The surface of the target that this binder covers is a mixed one. A greasy strip, with leucine and methionine at its centre and a valine nearby, is flanked by serines, an asparagine and several basic side chains. The target is HPr, a bacterial phosphocarrier protein that relays phosphate during sugar uptake, and the binder is a nanobody. Everything below, structures and changes in binding alike, was computed; nothing was measured at the bench.

Target, HPr: MKKFEYVIKEPVGIHARPASLLVKEASKFKSNIIIFRDEENANVKRLMSLMALGIKCSETVKFEVEGEDEEIAAEQMEKFCQLNL

Starting nanobody: QVQLQESGGGLVQTGGSLRLSCKASGRFSSIKVMAWSRQAPGKQREFVASIFLGLGITYYSGSVKGRFTVSRDNAKETVYLQMNDLKPEDSAVYYCAATENPDIEVYGLDYDYWGRGTQVTVSS

In silico complex, binder last:
């Protein structure tokens, strides 16, 4: 299992468009990818669950990545966040 | 209950186009996501495209992105798959699918209702 944290810089937070982009990126990997907002969590590959978290700009989120490709998935997901969120 | 009927399949030359239709009957208003999948002989069924009916958001597999377009006509209770620039690799039985649960993995195949399929054959 790989873990990382990220502070959201996207002004609208993880709204529909950023959420859709995040889903597309996460879906490239076979690993299970869970995002946490405090004690709440969602499977990043499920658009509606992801949006329901209501993650806002300046919030810290945690990712947990576990699976066959967890190393590259975590690396690429963190890079994706830095470039897009 | 929802019943799905695909149409529009057939034989087409490489580089050609086809438009598939999926007519939903029954409780169409309860459907939240509709999708297309396909299965070639000896292969596993694979995701092709989907449309989230409430949000109007669409998703495509990497193999069809830029060539295929999913769209809807709610008045006709129909979803379409426009297939352009067809390749022999696109030959498959195409299945329409629908679900009342919008909380699914976007690129998954977790759908409640499935059509019988329509054959698409792309010749060299």
């Amino acid at each position: 299992m790989k873990k990382f944290e990220y502070v959201i810089k996207e002004p609208v937070g993880i709204h529909a468009r950023p959420a859709s982009l995040l889903v597309k990126e996460a879906s490239k990997f076979k690993s299970n990818i869970i995002i946490f907002r405090d004690e709440e969590n969602a499977n990043v590959k499920r658009l509606m669950s992801l949006m329901a978290l209501g993650i806002k700009c300046s919030e810290t989120v945690k990712f947990e990545v576990e699976g066959e490709d967890e190393e590259i998935a975590a690396e690429q997901m963190e890079k994706f966040c830095q470039l897009n969120l | 209950q929802v019943q799905l009927q695909e149409s529009g399949g057939g034989l087409v030359q490489t580089g050609g186009s086809l438009r598939l239709s999926c007519k939903a009957s029954g409780r169409f208003s309860s459907i939240k996501v509709m999708a297309w999948s396909r299965q070639a002989p000896g292969k596993q069924r694979e995701f092709v495209a989907s449309i989230f009916l409430g949000l109007g958001i669409t998703y495509y597999s990497g193999s069809v992105k830029g060539r295929f377009t999913v769209s809807r006509d709610n008045a006709k209770e129909t979803v379409y798959l426009q297939m352009n620039d067809l390749k022999p690799e696109d030959s498959a039985v195409y299945y329409c699918a629908a679900t009342e649960n919008p909380d699914i993995e976007v690129y998954g195949l977790d759908y409640d209702y499935w059509g019988r399929g329509t054959q698409v054959t792309v010749s060299s």

Numbering simply runs along each chain as shown, so it is not an antibody scheme. On the target, Ser20, Val23, Lys24 and Ser27 sit in one helical stretch and Leu47, Met48 and Ser49 in another, with Asn43 in a strand and Lys45 and Arg46 in a loop.

In the starting model, two binder loops do the work. From CDR2, Phe52 and Leu55 rest against the target's Met48, while Tyr59 hydrogen-bonds to Ser20 and lies against Lys24 and Leu47. From CDR3, Pro102 covers Met48, Asp103 bonds to Arg46 and Ser49, Glu105 reaches Asn43 and lies along Lys45 and Arg46, Val106 fills in against Val23 and Leu47 and pairs backbone to backbone with Lys45, and Tyr107 sits on Lys24 and Ser27. Each round below tries one edit on the running best.

## Round 1: p.Tyr107Phe

The edit p.Tyr107Phe, in CDR3, left computed binding about level, so the running best stayed as it was. Tyr107 had touched the target's Lys24 and Ser27; Phe107 kept only Ser27. Elsewhere, the binder's Ile57 picked up a contact with Leu47. The swap removes a hydroxyl and keeps the aromatic ring, which suggests that the hydroxyl contributed little here.

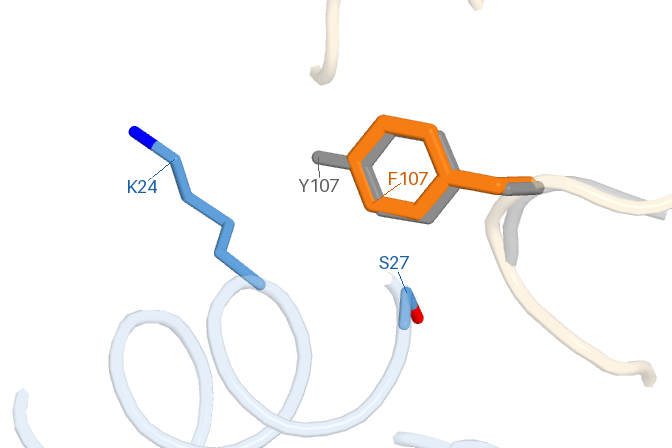
Close-up of p.Tyr107Phe, with the old side chain in gray, the new one in orange, and the target's Lys24 and Ser27 in blue. These views use one predicted model apiece and draw its polar contacts as dashes; the description keeps to bonds found in a majority of the models.

## Round 2: p.Thr99Asn

With p.Thr99Asn, near the start of CDR3, computed binding went up, and the edit was carried forward. Neither Thr99 nor Asn99 had a steady contact with the target, so any benefit must be indirect. The visible change was at the binder's Asp103, which now also lay against Met48 and whose side chain gained a hydrogen bond to the backbone of Ser49. Better placement of Asp103 may be the reason, though the contacts can't prove it.

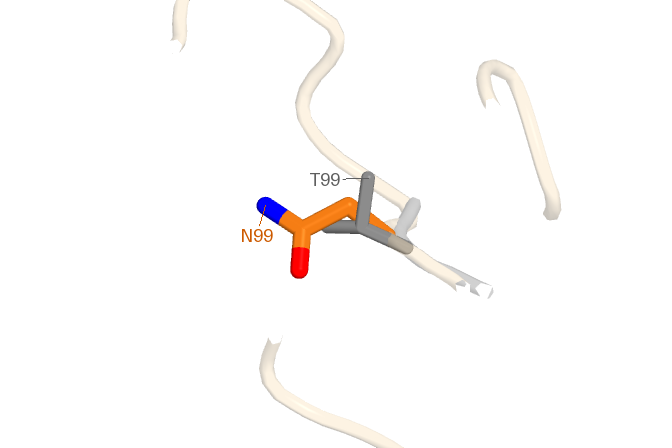
Close-up of p.Thr99Asn, old side chain gray and new one orange, with no target residue close enough to be drawn.

## Round 3: p.Asp103Ser

Computed binding went down by a wide margin with p.Asp103Ser, and the running best kept its aspartate. That residue, in CDR3, was doing several jobs: its backbone bonded to the target's Arg46, its side chain bonded to both the side chain and the backbone of Ser49, and it lay against Met48. The model of the serine variant was too uncertain to read contacts from. Serine is polar but smaller and uncharged, so it probably can't replace an acid beside Arg46.

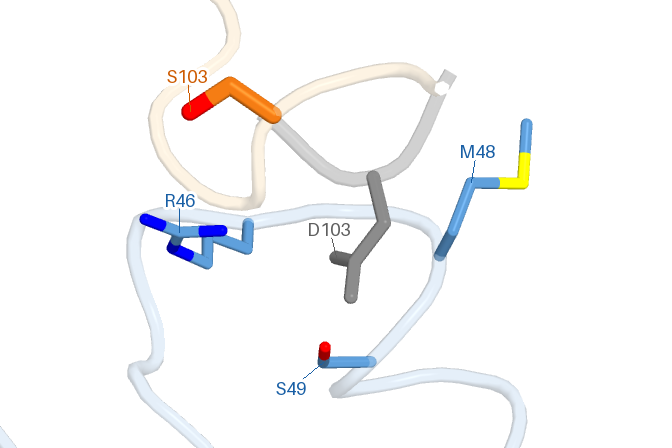
Close-up of p.Asp103Ser, the variant laid onto the earlier design's pose, with the target's Arg46, Met48 and Ser49 drawn.

## Round 4: p.Asp103Tyr

The same position took a large aromatic in p.Asp103Tyr. Again computed binding fell steeply, and the edit was dropped. The contacts at stake were the ones just described, with Arg46, Met48 and Ser49 on the target, and once more no trustworthy placement came out for the variant. Tyrosine brings bulk and a hydroxyl but no negative charge, and the likely cost is the loss of a compact acid at a spot that was already well used.

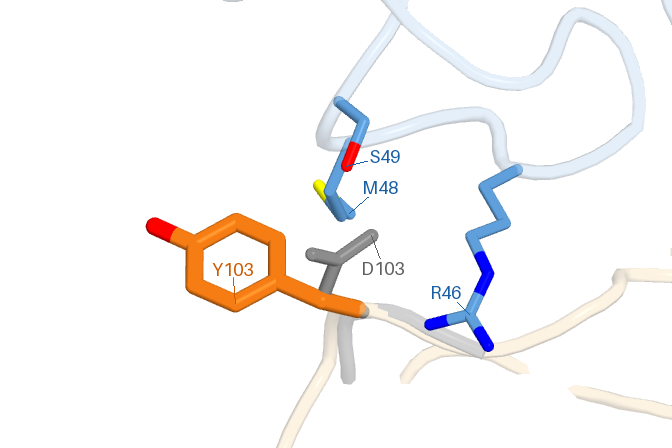
Close-up of p.Asp103Tyr, the variant laid onto the earlier design's pose, with the target's Arg46, Met48 and Ser49 drawn.

## Round 5: p.Tyr59Ile

For p.Tyr59Ile, in CDR2, computed binding was about unchanged, and the running best kept Tyr59. On paper the edit gave up a lot: the hydrogen bond to the target's Ser20 and the packing against Lys24 and Leu47, leaving only a slight touch on Ser20. Some contact came back from neighbours, with the binder's Ile57 reaching Leu47 and Tyr107 reaching Val23, although Lys65 also ended up near the like-charged Lys24. Those gains may have offset the loss. The hydrogen bond to Ser20, at least, doesn't look essential.

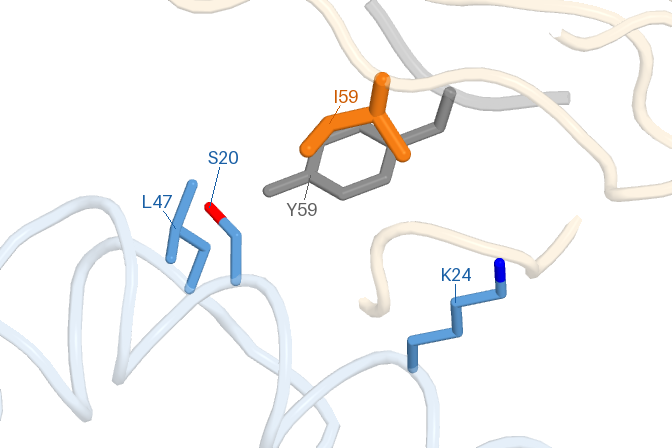
Close-up of p.Tyr59Ile, with the target's Ser20, Lys24 and Leu47 drawn.

## Round 6: p.Asp103Lys

Reversing the charge with p.Asp103Lys sent computed binding down sharply, so Asp103 stayed. The aspartate's bonds to Arg46 and Ser49 and its contact with Met48 were the starting point, and the lysine variant gave no dependable pose to compare with them. A positive side chain next to the target's Arg46 should be repelled, which is a reasonable guess at the cause.

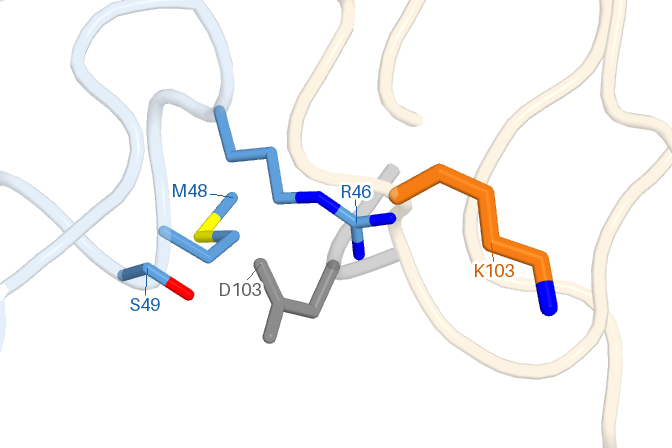
Close-up of p.Asp103Lys, the variant laid onto the earlier design's pose, with the target's Arg46, Met48 and Ser49 drawn.

## Round 7: p.Val106Thr

Computed binding went down with p.Val106Thr, in CDR3, and the edit was not kept. Thr106 held on to Val23 and the backbone pairing with Lys45, and its side chain even added hydrogen bonds to the backbone of Lys45 and Leu47. What it lost was the packing on Leu47. Other contacts slipped too: Tyr59 from Lys24, Asp103 from Met48, and Glu105's hydrogen bond to Asn43. Threonine is close to valine in size but more polar, so it probably suits this greasy spot less well.

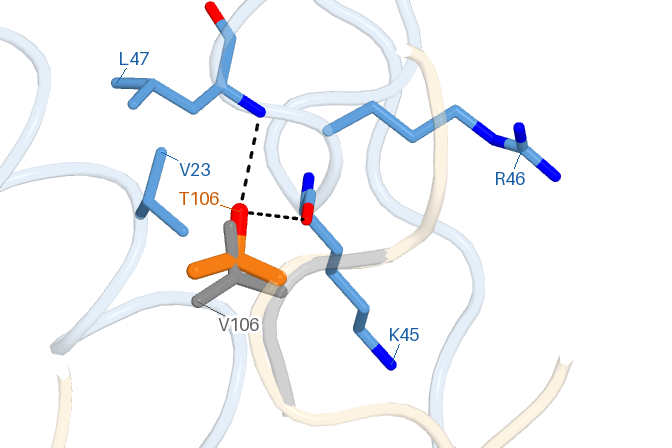
Close-up of p.Val106Thr, with the target's Val23, Lys45, Arg46 and Leu47 drawn.

## Round 8: p.Glu105Asp

The edit p.Glu105Asp keeps the charge and shortens the side chain, and computed binding went down a long way. The running best held on to Glu105, which hydrogen-bonded to the target's Asn43 and packed along Lys45 and Arg46. Asp105 lost that bond and only grazed the two basic residues. Asp103 also let go of Met48 and of the Ser49 backbone, while Phe52, Leu55 and Ile57 gained greasy contacts that didn't make up for it. The shorter reach is the likely problem.

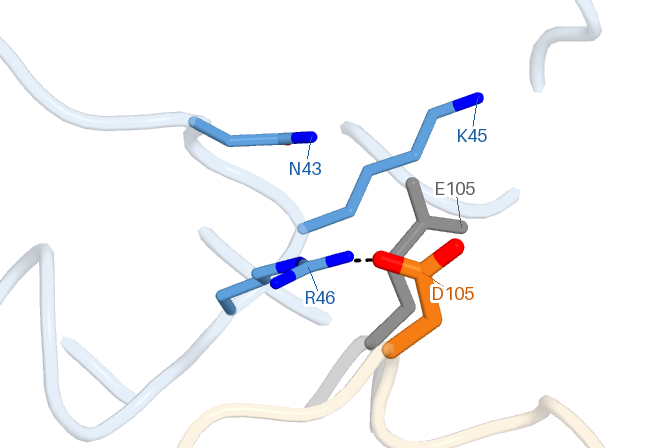
Close-up of p.Glu105Asp, with the target's Asn43, Lys45 and Arg46 drawn.

## Round 9: p.Glu105Pro

A large drop in computed binding followed p.Glu105Pro, which was set aside. Proline kept some contact with Arg46 but lost the hydrogen bond to Asn43 and the packing on Lys45. Nearby, Asp103 lost the same two contacts as in the previous round, and Val106 came off Leu47. Proline has neither charge nor a polar group in its side chain, so it can't do what glutamate did at Asn43.

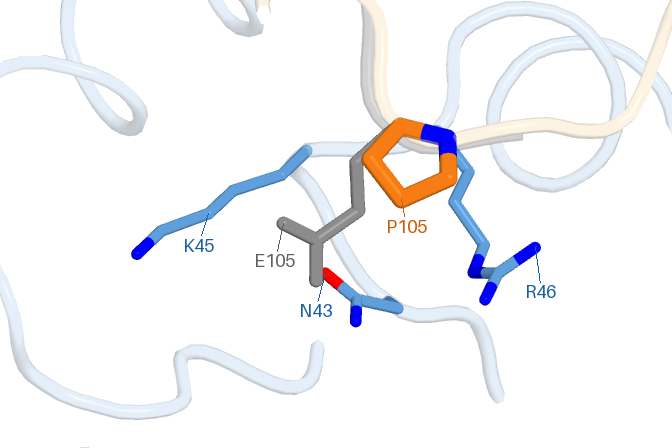
Close-up of p.Glu105Pro, with the target's Asn43, Lys45 and Arg46 drawn.

## Round 10: p.Ile104Trp

Computed binding dropped heavily for p.Ile104Trp, leaving the running best untouched. Ile104, in CDR3 between Asp103 and Glu105, made only faint contact with the target's Lys45, Arg46 and Leu47. The tryptophan variant had no reliable pose, so there are no new contacts to explain the fall. Tryptophan is much larger than isoleucine, and its bulk may have disturbed the important residues on either side.

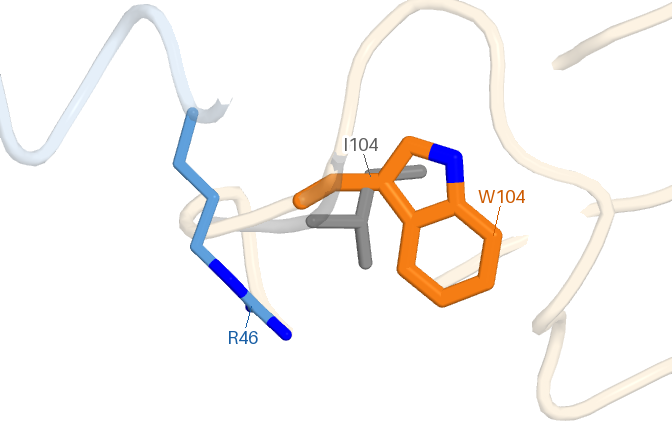
Close-up of p.Ile104Trp, with the target's Arg46 drawn.

## Round 11: p.Gly56Asp

In CDR2, p.Gly56Asp raised computed binding and joined p.Thr99Asn in the running best. Neither the glycine nor the aspartate had a steady contact with the target, and no other contact was seen to change. The contacts don't explain this gain, and it is best taken as a prediction without a known cause.

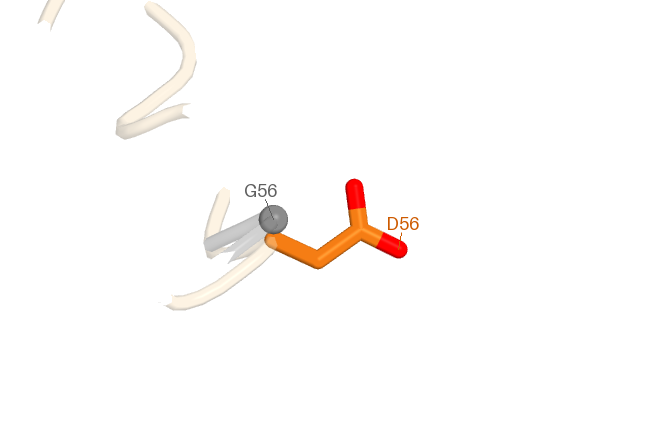
Close-up of p.Gly56Asp, old side chain gray and new one orange, with no target residue close enough to be drawn.

## Round 12: p.Glu105Gln

Swapping the acid for its neutral, similarly sized relative in p.Glu105Gln made computed binding go down, so Glu105 remained. In the running best at this point, Glu105 bonded to Asn43 and lay on Lys45; Gln105 did neither, resting on Arg46 instead. Phe52 and Ile57 gained Leu47 and Tyr59 gained Val23, but Tyr107 lost Lys24. Size alone evidently wasn't enough, and the missing bond to Asn43 is the likeliest cost.

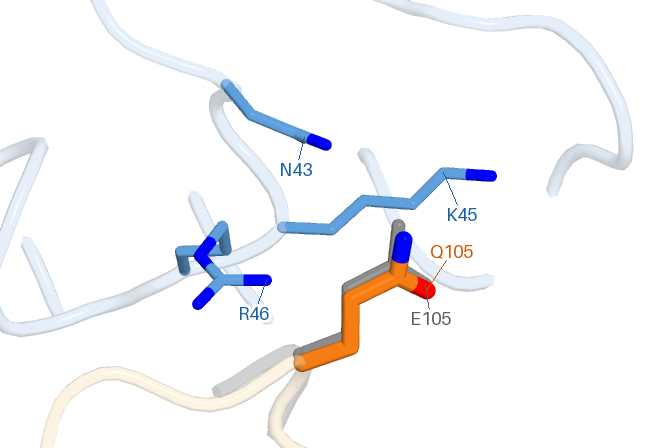
Close-up of p.Glu105Gln, with the target's Asn43, Lys45 and Arg46 drawn.

## Round 13: p.Tyr107Ser

Computed binding also went down for p.Tyr107Ser, and Tyr107 was retained. The tyrosine had covered Lys24 and Ser27, whereas the serine just brushed Ser27. Tyr59 and Val106 both lost their packing on Leu47, while Ile57 gained Ser20 and Tyr59 gained Val23. Phenylalanine had held level here and serine did not, so the aromatic ring seems to be the part that matters.

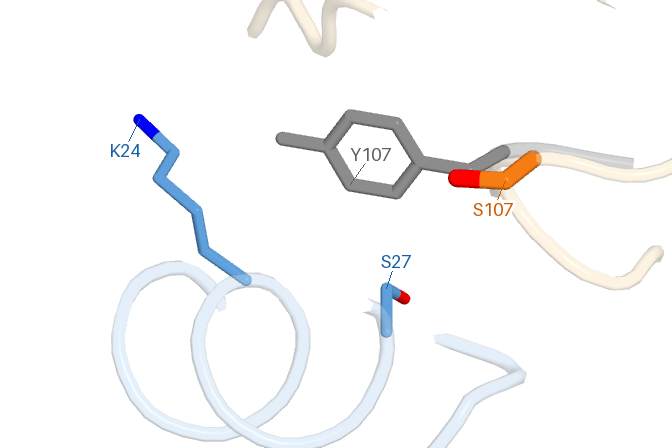
Close-up of p.Tyr107Ser, with the target's Lys24 and Ser27 drawn.

## Round 14: p.Glu105Tyr

Here p.Glu105Tyr left computed binding roughly where it was, and the running best was not replaced. Unlike the other side chains tried at this position, Tyr105 kept a hydrogen bond to Asn43, and it packed on Asn43, Lys45 and Arg46. Tyr59 lost Ser20 and Leu47 and Tyr107 lost Lys24, while Phe52, Leu55 and Ile57 picked up Leu47, Met51 and Ala16. A long side chain with a polar end may be an adequate stand-in for glutamate.

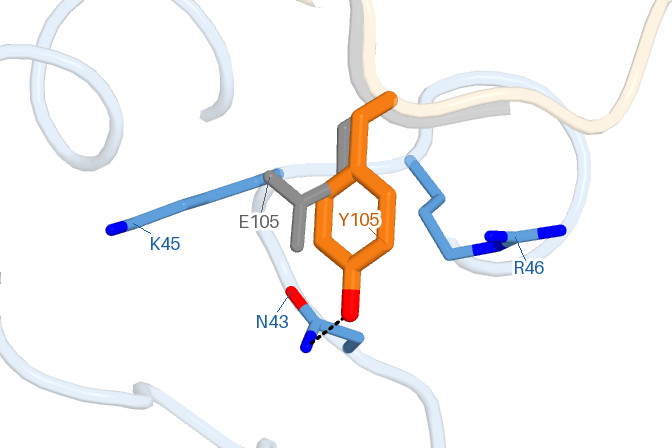
Close-up of p.Glu105Tyr, with the target's Asn43, Lys45 and Arg46 drawn.

## Round 15: p.Val106Pro

With p.Val106Pro, computed binding went down, and the valine stayed. Pro106 still touched Val23 but lost both Leu47 and the backbone pairing with Lys45. Proline has no backbone NH to offer, which may be part of the cost. Threonine kept that pairing and still did worse than valine, so the contact with Leu47, lost both times, probably matters as well.

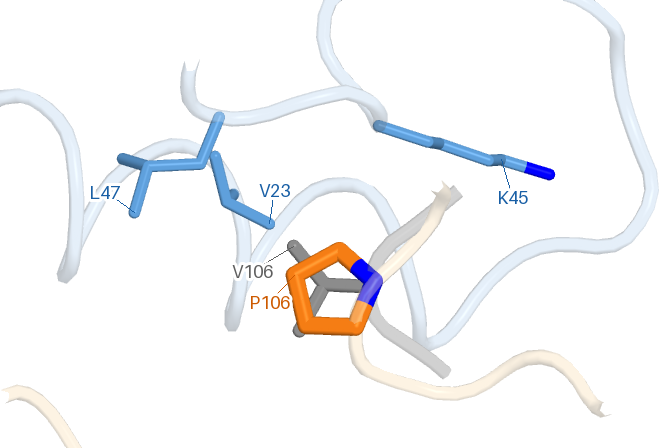
Close-up of p.Val106Pro, with the target's Val23, Lys45 and Leu47 drawn.

## Round 16: p.Tyr59Phe

Computed binding went up with p.Tyr59Phe, and the edit was carried forward. Tyr59 had bonded to Ser20 and packed on Ser20, Lys24 and Leu47. Phe59 gave up the bond, kept all the packing and added Val23, while the binder's Phe52 gained Leu47. Losing a hydroxyl makes the ring greasier, which probably suits a spot between Val23 and Leu47.

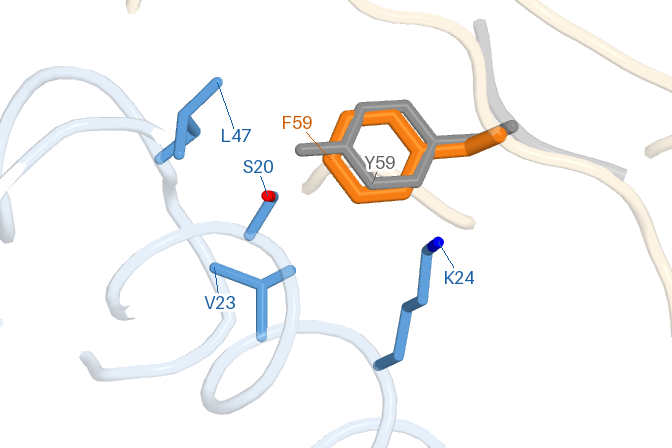
Close-up of p.Tyr59Phe, with the target's Ser20, Val23, Lys24 and Leu47 drawn.

## Where the design ended up

The overall best carries p.Thr99Asn, p.Gly56Asp and p.Tyr59Phe. Against the starting nanobody, its computed binding went up by a large margin, and the interface was modelled with confidence.

Final nanobody: QVQLQESGGGLVQTGGSLRLSCKASGRFSSIKVMAWSRQAPGKQREFVASIFLGLDITFYSGSVKGRFTVSRDNAKETVYLQMNDLKPEDSAVYYCAANENPDIEVYGLDYDYWGRGTQVTVSS

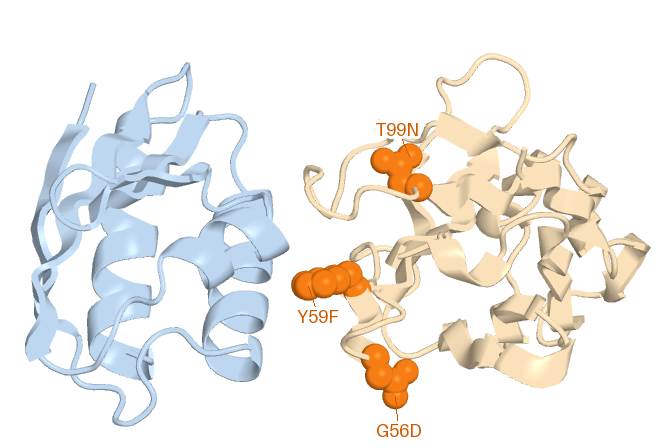
The whole final complex, with the target in pale blue, the binder in pale orange, and the side chains that differ from the start as orange spheres.

## What this target wants from a binder

The predictions favor a CDR3 that keeps Asp103 above all. Serine, tyrosine and lysine all did far worse there, and in the final model Asp103 also forms a salt bridge with the target's Arg46. At 105, they favor a side chain long enough to hydrogen-bond with Asn43: glutamate did this, tyrosine did it and held level, and aspartate, glutamine and proline all lost the bond and did worse. At 106, a greasy valine that touches both Val23 and Leu47 is preferred over threonine or proline. At 107, an aromatic ring is wanted, with or without its hydroxyl.

In CDR2, position 59 is more forgiving. Isoleucine held level, but phenylalanine did best, covering Ser20, Val23, Lys24 and Leu47. Phe52 and Pro102 add greasy cover over Met48, though neither was varied. The gains from Asn99 and Asp56 came without direct contacts, so they are worth keeping but hard to turn into a rule.

What to avoid, on these predictions, is losing the acid at 103, shortening 105, putting proline at 105 or 106, or placing a tryptophan at 104, where the single large side chain tried did far worse.